The site on this target, a DUF3788 family protein from Enterococcus, posed a problem of mixed chemistry. Aromatic and aliphatic side chains on its helices and an adjoining loop lay among acidic and basic ones, so a binder had to cover nonpolar surface while accommodating the charges around it. All structures and binding effects described here came from computation, not measurement.

Target sequence: MERKRSKADDNKHELQTILSGLPNSQYLKILLAQIMRHYDPKIKYIFQKQTGWQLVIEQYDGLLCRIKIHKDYFSVITPFPDFGISYLSPMVKVMSDEFKEKFEDVSKNTQQIEMKVTNEEEMEDVVFLVSLQAKKLRNMLV

Starting binder, an 88-residue helical minibinder: MDKDKEKARRLLNDMVNDIRKTKKAVKGSDIKYRIKILESLAEKFRKKKEKYKKKGEPLDPELEELLDDVIEFLESRIEILKEKMKRQ

The binder's first helix lay against the target loop carrying Pro90 and Val94, while its third ran from target Tyr87 past Phe128 to Arg37. Each mutant was compared with its parent, the best design up to that point.

Bearing p.Glu79Lys, the binder was predicted to bind far less strongly. In the third helix, Glu79 had rested against target His38 and hydrogen-bonded through its backbone to Gln34. The mutant could not be placed reliably on the target. A positive charge near target Arg37 may have been repelled.

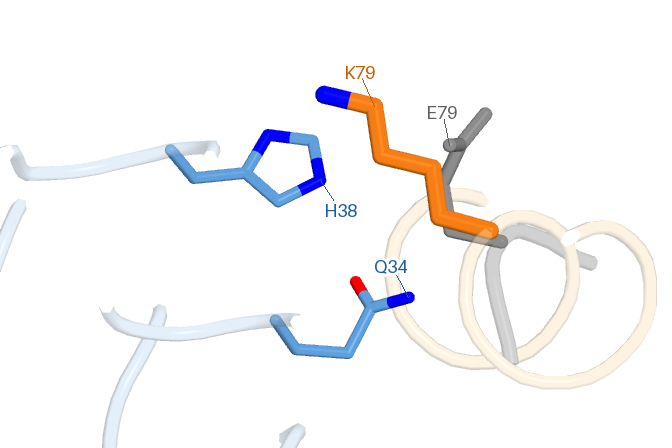
The p.Glu79Lys mutant overlaid on the parent's pose near target Gln34 and His38, with the old side chain gray, the new one orange and target residues blue. Here and below, any dashes link polar atoms that lie close in one sampled model; the text follows the consensus of the predictions, so the two can differ.

Against the parent, p.Ile19Val with p.Glu65Arg was computed to be much worse. Binder Ile19 had touched target Val94, and Glu65 had lain on Tyr87. No dependable complex emerged. A shorter side chain at the loop or a charge reversal near target Lys135 could have been responsible.

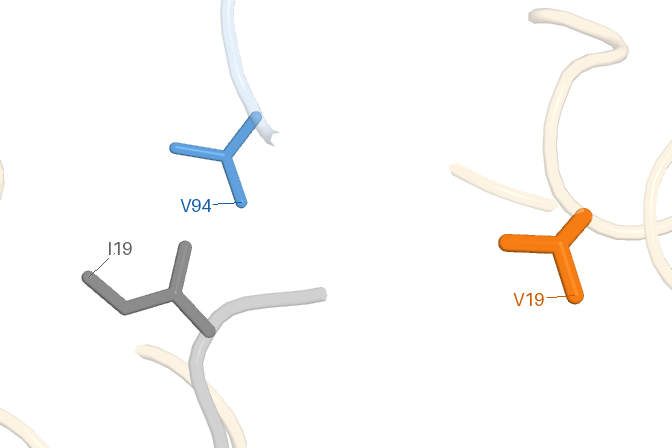
The p.Ile19Val substitution overlaid on the parent's pose, with target Val94.

For p.Arg34Tyr, the prediction was a severe impairment. Binder Arg34, in the second helix, had only grazed target Glu120 and Glu124, and tyrosine found no lasting partner. The binder shifted, and its Ile80 left Glu124. The arginine's charge may have mattered near this acidic patch despite its marginal contact.

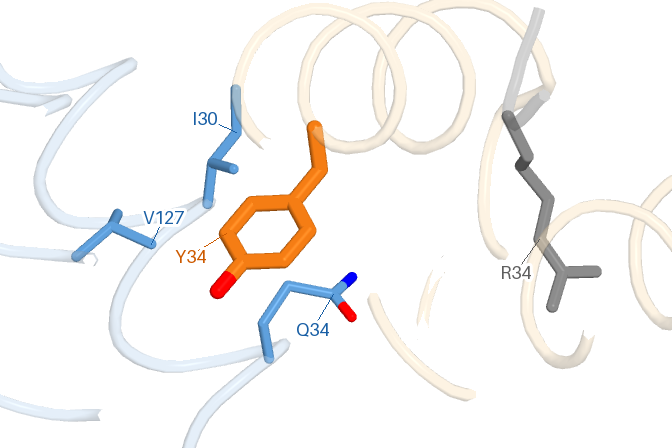
The p.Arg34Tyr substitution, with the parent overlaid on the new pose near target Ile30, Gln34 and Val127.

When p.Phe73Lys was introduced, modelled binding weakened sharply. At the center of the third helix, Phe73 had covered target Met91, Val94 and Phe128. Lysine kept Phe128, reached Met95 and formed a salt bridge with Asp125, but gave up Met91 and Val94, while binder Glu72 lost its packing on Phe128 and Ser131. In this parent, the new polar contacts apparently did not repay the lost packing.

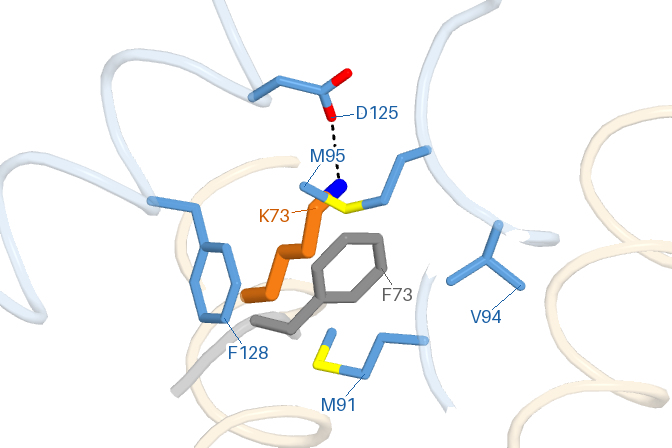
The p.Phe73Lys substitution among target Met91, Val94, Met95, Asp125 and Phe128.

The predicted effect of p.Ser76Ile was favorable. Binder Ser76 had scarcely reached target Val127 and Phe128, whereas isoleucine packed against both, probably filling nonpolar space that the small hydroxyl side chain had left open. Binder Glu65 and Leu66 gained backbone hydrogen bonds to Tyr87, and Glu79 a hydrogen bond to His38, although Glu72 withdrew from Phe128 and Ser131. This mutant became the parent.

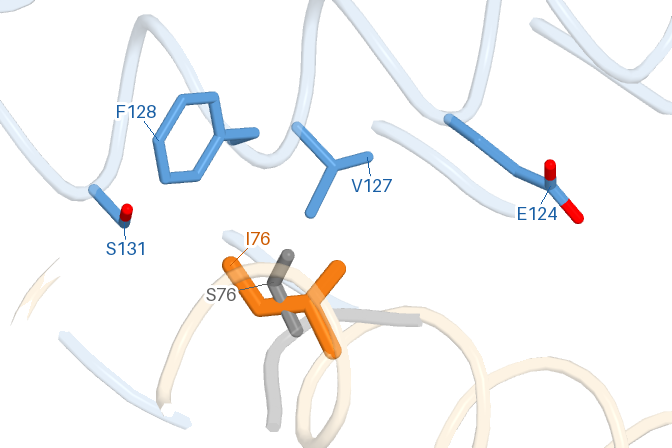
The p.Ser76Ile substitution beside target Val127 and Phe128.

With p.Glu72Ser, the binder was expected to bind about as strongly as before. Glu72 now only brushed target Ser131, and serine made no persistent contact, so there was probably little to lose. Several contacts with Tyr87 also lapsed without evident cost. The parent was retained.

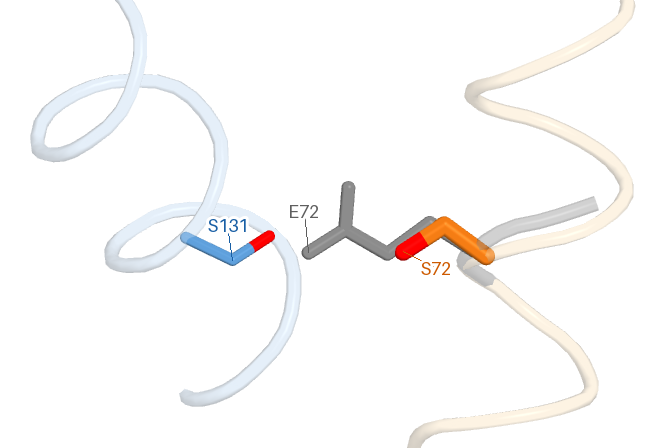
The p.Glu72Ser substitution near target Ser131.

Relative to the parent, p.Phe73Lys with p.Ile80Leu was predicted to be better. This time Lys73 preserved the phenylalanine's contacts with target Met91, Val94, Met95 and Phe128 and added salt bridges to Glu124 and Asp125, while binder Arg77 relinquished Asp125. Leu80 kept Met123 and Glu124 but lost the isoleucine's contacts with Ile30, Gln34 and Val127.

Lysine's methylene groups can cover nonpolar surface while its amine reaches nearby acids. Given its earlier result, that fit probably depended on Ile76, Leu80 or both, and neither new substitution could be credited alone. Both were carried forward.

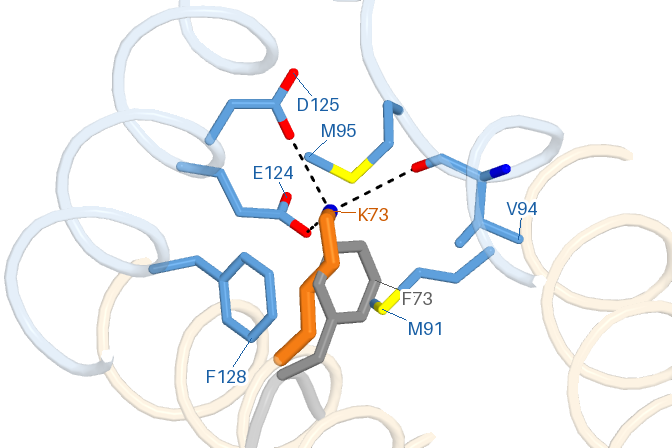
The p.Phe73Lys substitution with target Met91, Val94, Met95, Glu124, Asp125 and Phe128.

The model made p.Leu66Gln a probable wash. Binder Leu66 had packed against target Tyr87, Pro90 and Met91. Glutamine stayed on Tyr87 and hydrogen-bonded to its backbone, and binder Val16 picked up Val94, perhaps offsetting the lost packing. The parent stood.

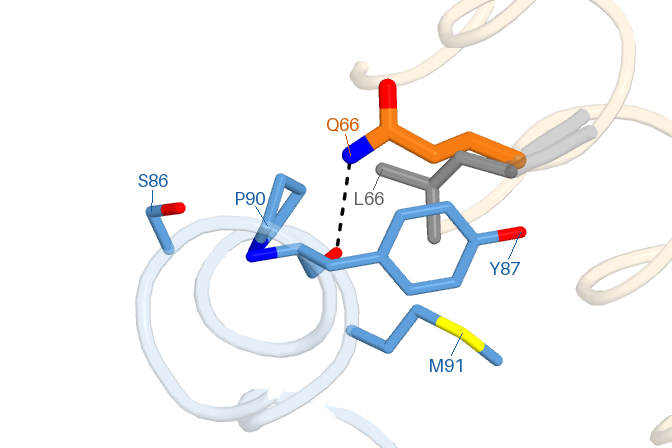
The p.Leu66Gln substitution beside target Tyr87, Pro90 and Met91.

On introducing p.Arg87Met, computed binding stayed about the same. At the end of the third helix, binder Arg87 had leaned on target Ile30, and methionine touched Lys29 as well. Salt bridges appeared from binder Lys23 to Glu124 and Arg34 to Glu120, while other contacts faded. The charge at position 87 seemed dispensable, but the substitution was not kept.

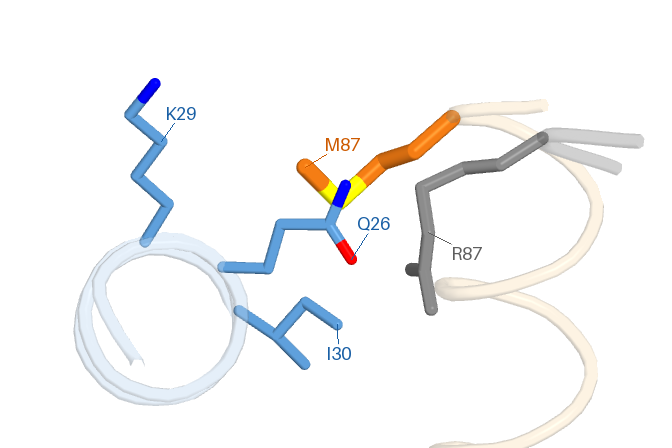
The p.Arg87Met substitution near target Lys29 and Ile30.

The modelled effect of p.Glu39Lys with p.Leu66Gln was neutral. Position 39, in the binder's second helix, stayed clear of the target with either charge. Gln66 again exchanged packing on target Pro90 and Met91 for a hydrogen bond to the Tyr87 backbone. The parent remained in place.

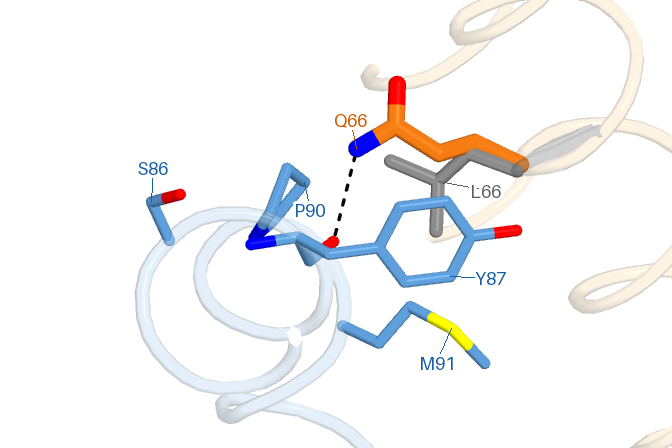
The p.Leu66Gln substitution with target Ser86, Tyr87, Pro90 and Met91.

Carrying p.Glu62Ile and p.Lys84Leu, the binder had essentially unchanged predicted affinity. Binder position 62 lay on target Tyr87 either way. Leu84 gave up the lysine's salt bridge to Glu120 but touched Ile30, and binder Arg34 paired with Glu120 instead, possibly compensating. Neither substitution was adopted.

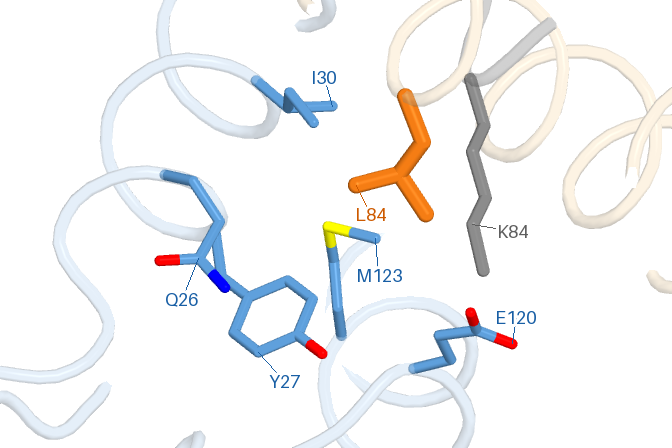
The p.Lys84Leu substitution near target Ile30, Glu120 and Met123.

Compared with the parent, p.Val16Ala was computed to be worse. Both side chains, in the first helix, touched target Lys93, so the direct contacts did not explain the decline. Hydrogen bonds from binder Lys23 to Val94 and from Glu65 to Tyr87 disappeared, so alanine may have seated the binder less snugly, although neutral mutants had lost these too.

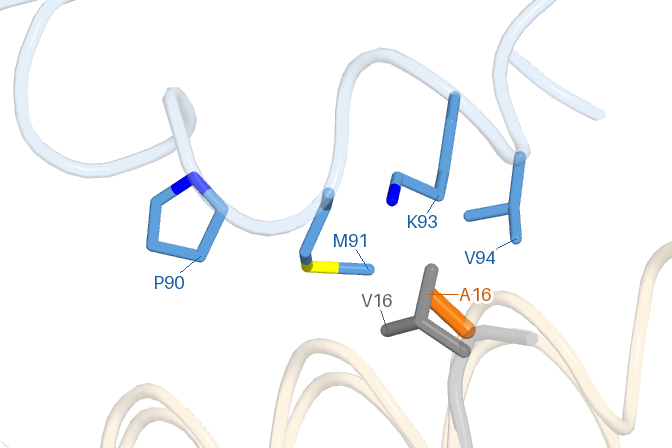
The p.Val16Ala substitution facing target Pro90, Lys93 and Val94.

For p.Leu80Glu with p.Glu83Gln, the forecast was a major impairment. Binder Leu80 had lain against target Met123 and Glu124, and Glu83 had paired with Arg37. The mutant yielded no trustworthy binding geometry. Placing a carboxylate against nonpolar surface and beside Glu124 was a plausible cause, though it was not tested alone.

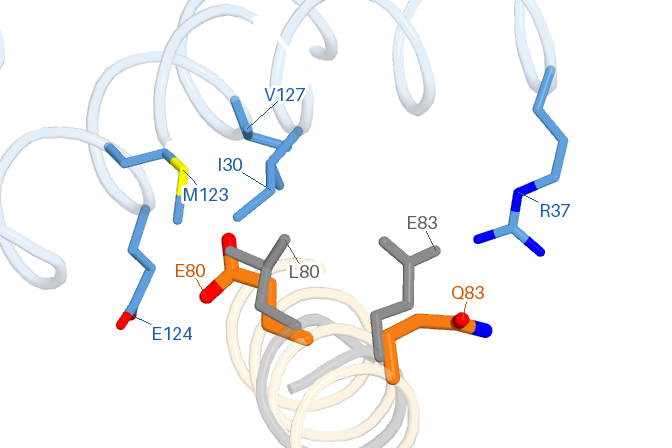
The p.Leu80Glu and p.Glu83Gln substitutions overlaid on the parent's pose, with target Arg37, Met123 and Glu124.

When p.Arg20Tyr and p.Glu75Asn were introduced, expected binding hardly moved. Binder Arg20 had skimmed target Lys93 and Val94, and tyrosine settled on Lys93, while binder Lys23 lost its hydrogen bond to Val94. Position 75 engaged the target in neither form. Both positions appeared peripheral, and the parent was kept.

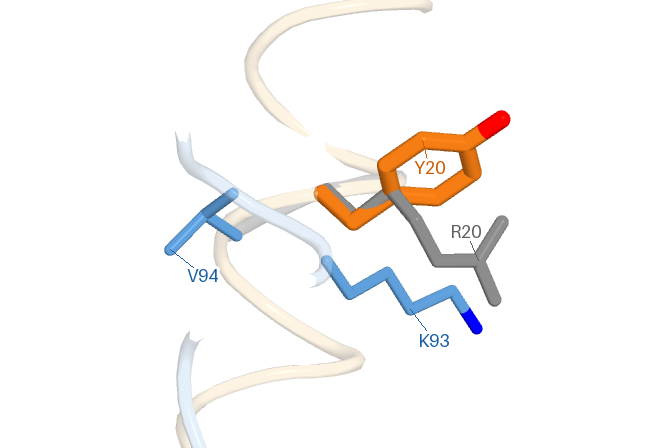
The p.Arg20Tyr substitution beside target Lys93 and Val94.

The predicted effect of p.Lys73Val with p.Glu83Gln was strongly detrimental. Binder Val73 still touched target Met91 and Phe128 but lost Val94, Met95 and the salt bridges to Glu124 and Asp125. Gln83 traded the Arg37 salt bridge for a hydrogen bond to Gln34, and several Tyr87 contacts vanished. Valine was probably too short, although Gln83 may have contributed.

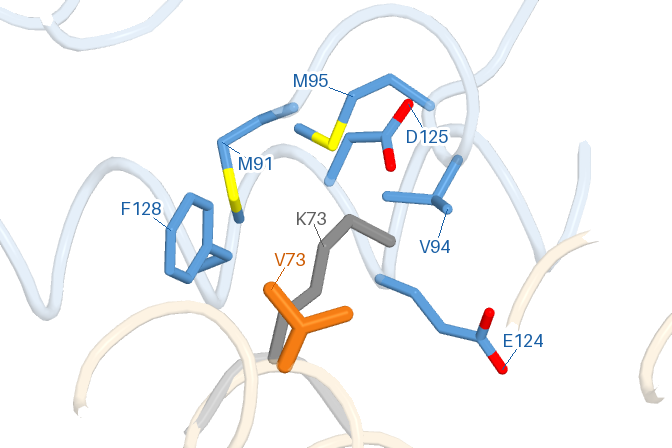
The p.Lys73Val substitution among target Met91, Val94, Met95, Glu124, Asp125 and Phe128.

Bearing p.Lys48Glu and p.Glu83Ala, the binder was predicted to match the parent, which was retained. Position 48, in the second helix, did not engage the target. Ala83 lost the salt bridge to target Arg37 and only just reached Ile30. That bridge therefore seemed expendable, pointing toward positions 80 and 73 in the Gln83 mutants, though glutamine itself could have been unfavorable.

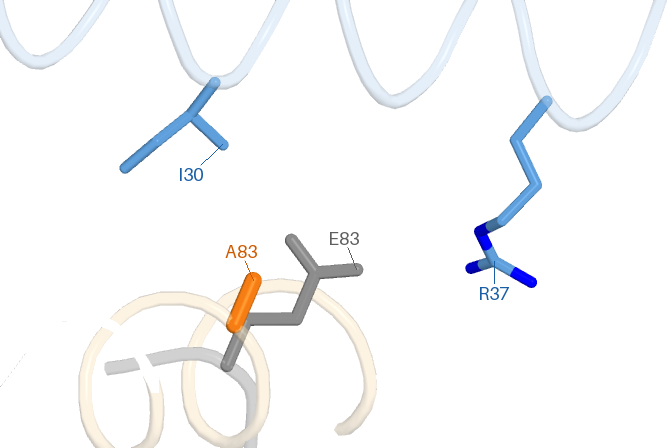
The p.Glu83Ala substitution near target Ile30 and Arg37.

Set against the parent, p.Val16Trp with p.Glu62Leu was modelled as worse. Binder Trp16 extended from target Lys93 onto Pro90 and Val94, and Leu62 stayed on Tyr87. However, binder Leu12 lost Pro90, and Glu65 and Leu66 lost their backbone hydrogen bonds to Tyr87. The bulky indole may have displaced its neighbors, but its share could not be isolated.

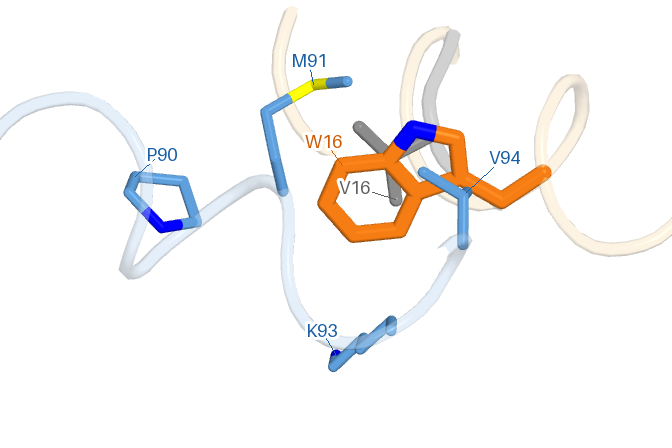
The p.Val16Trp substitution against target Pro90, Lys93 and Val94.

The best design overall carried p.Phe73Lys, p.Ser76Ile and p.Ile80Leu. It was predicted to bind better than the starting design, with a confidently modelled interface.

Final sequence: MDKDKEKARRLLNDMVNDIRKTKKAVKGSDIKYRIKILESLAEKFRKKKEKYKKKGEPLDPELEELLDDVIEKLEIRIELLKEKMKRQ

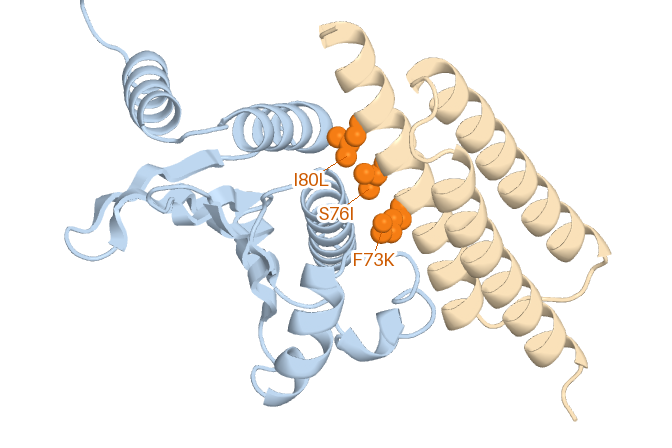
The final complex, with the target pale blue, the binder pale orange and the side chains that differ from the start as orange spheres.

The predictions favored a binder anchored by the middle of its third helix: isoleucine at 76 against target Val127 and Phe128, an aliphatic residue at 80 beside Met123, and a side chain at 73 large enough to span Met91, Val94 and Phe128. Lysine there also reached Glu124 and Asp125, but was favored only alongside Ile76 and Leu80. In the first helix, valine at 16 suited the target loop better than the smaller or bulkier alternatives tried.

Around this core, the predictions supported keeping binder Glu79 near target Arg37 and His38, and binder Arg34 near the acidic patch. Binder Asp69 held Tyr87 and Lys135 but was never varied. Positions 20, 66, 72, 83, 84 and 87 each tolerated a replacement without predicted gain. The clearest things to avoid were lysine at 79, tyrosine at 34 and alanine at 16. On evidence from paired substitutions only, the predictions also disfavored an acid at 80, a short side chain at 73, tryptophan at 16, and Val19 combined with Arg65.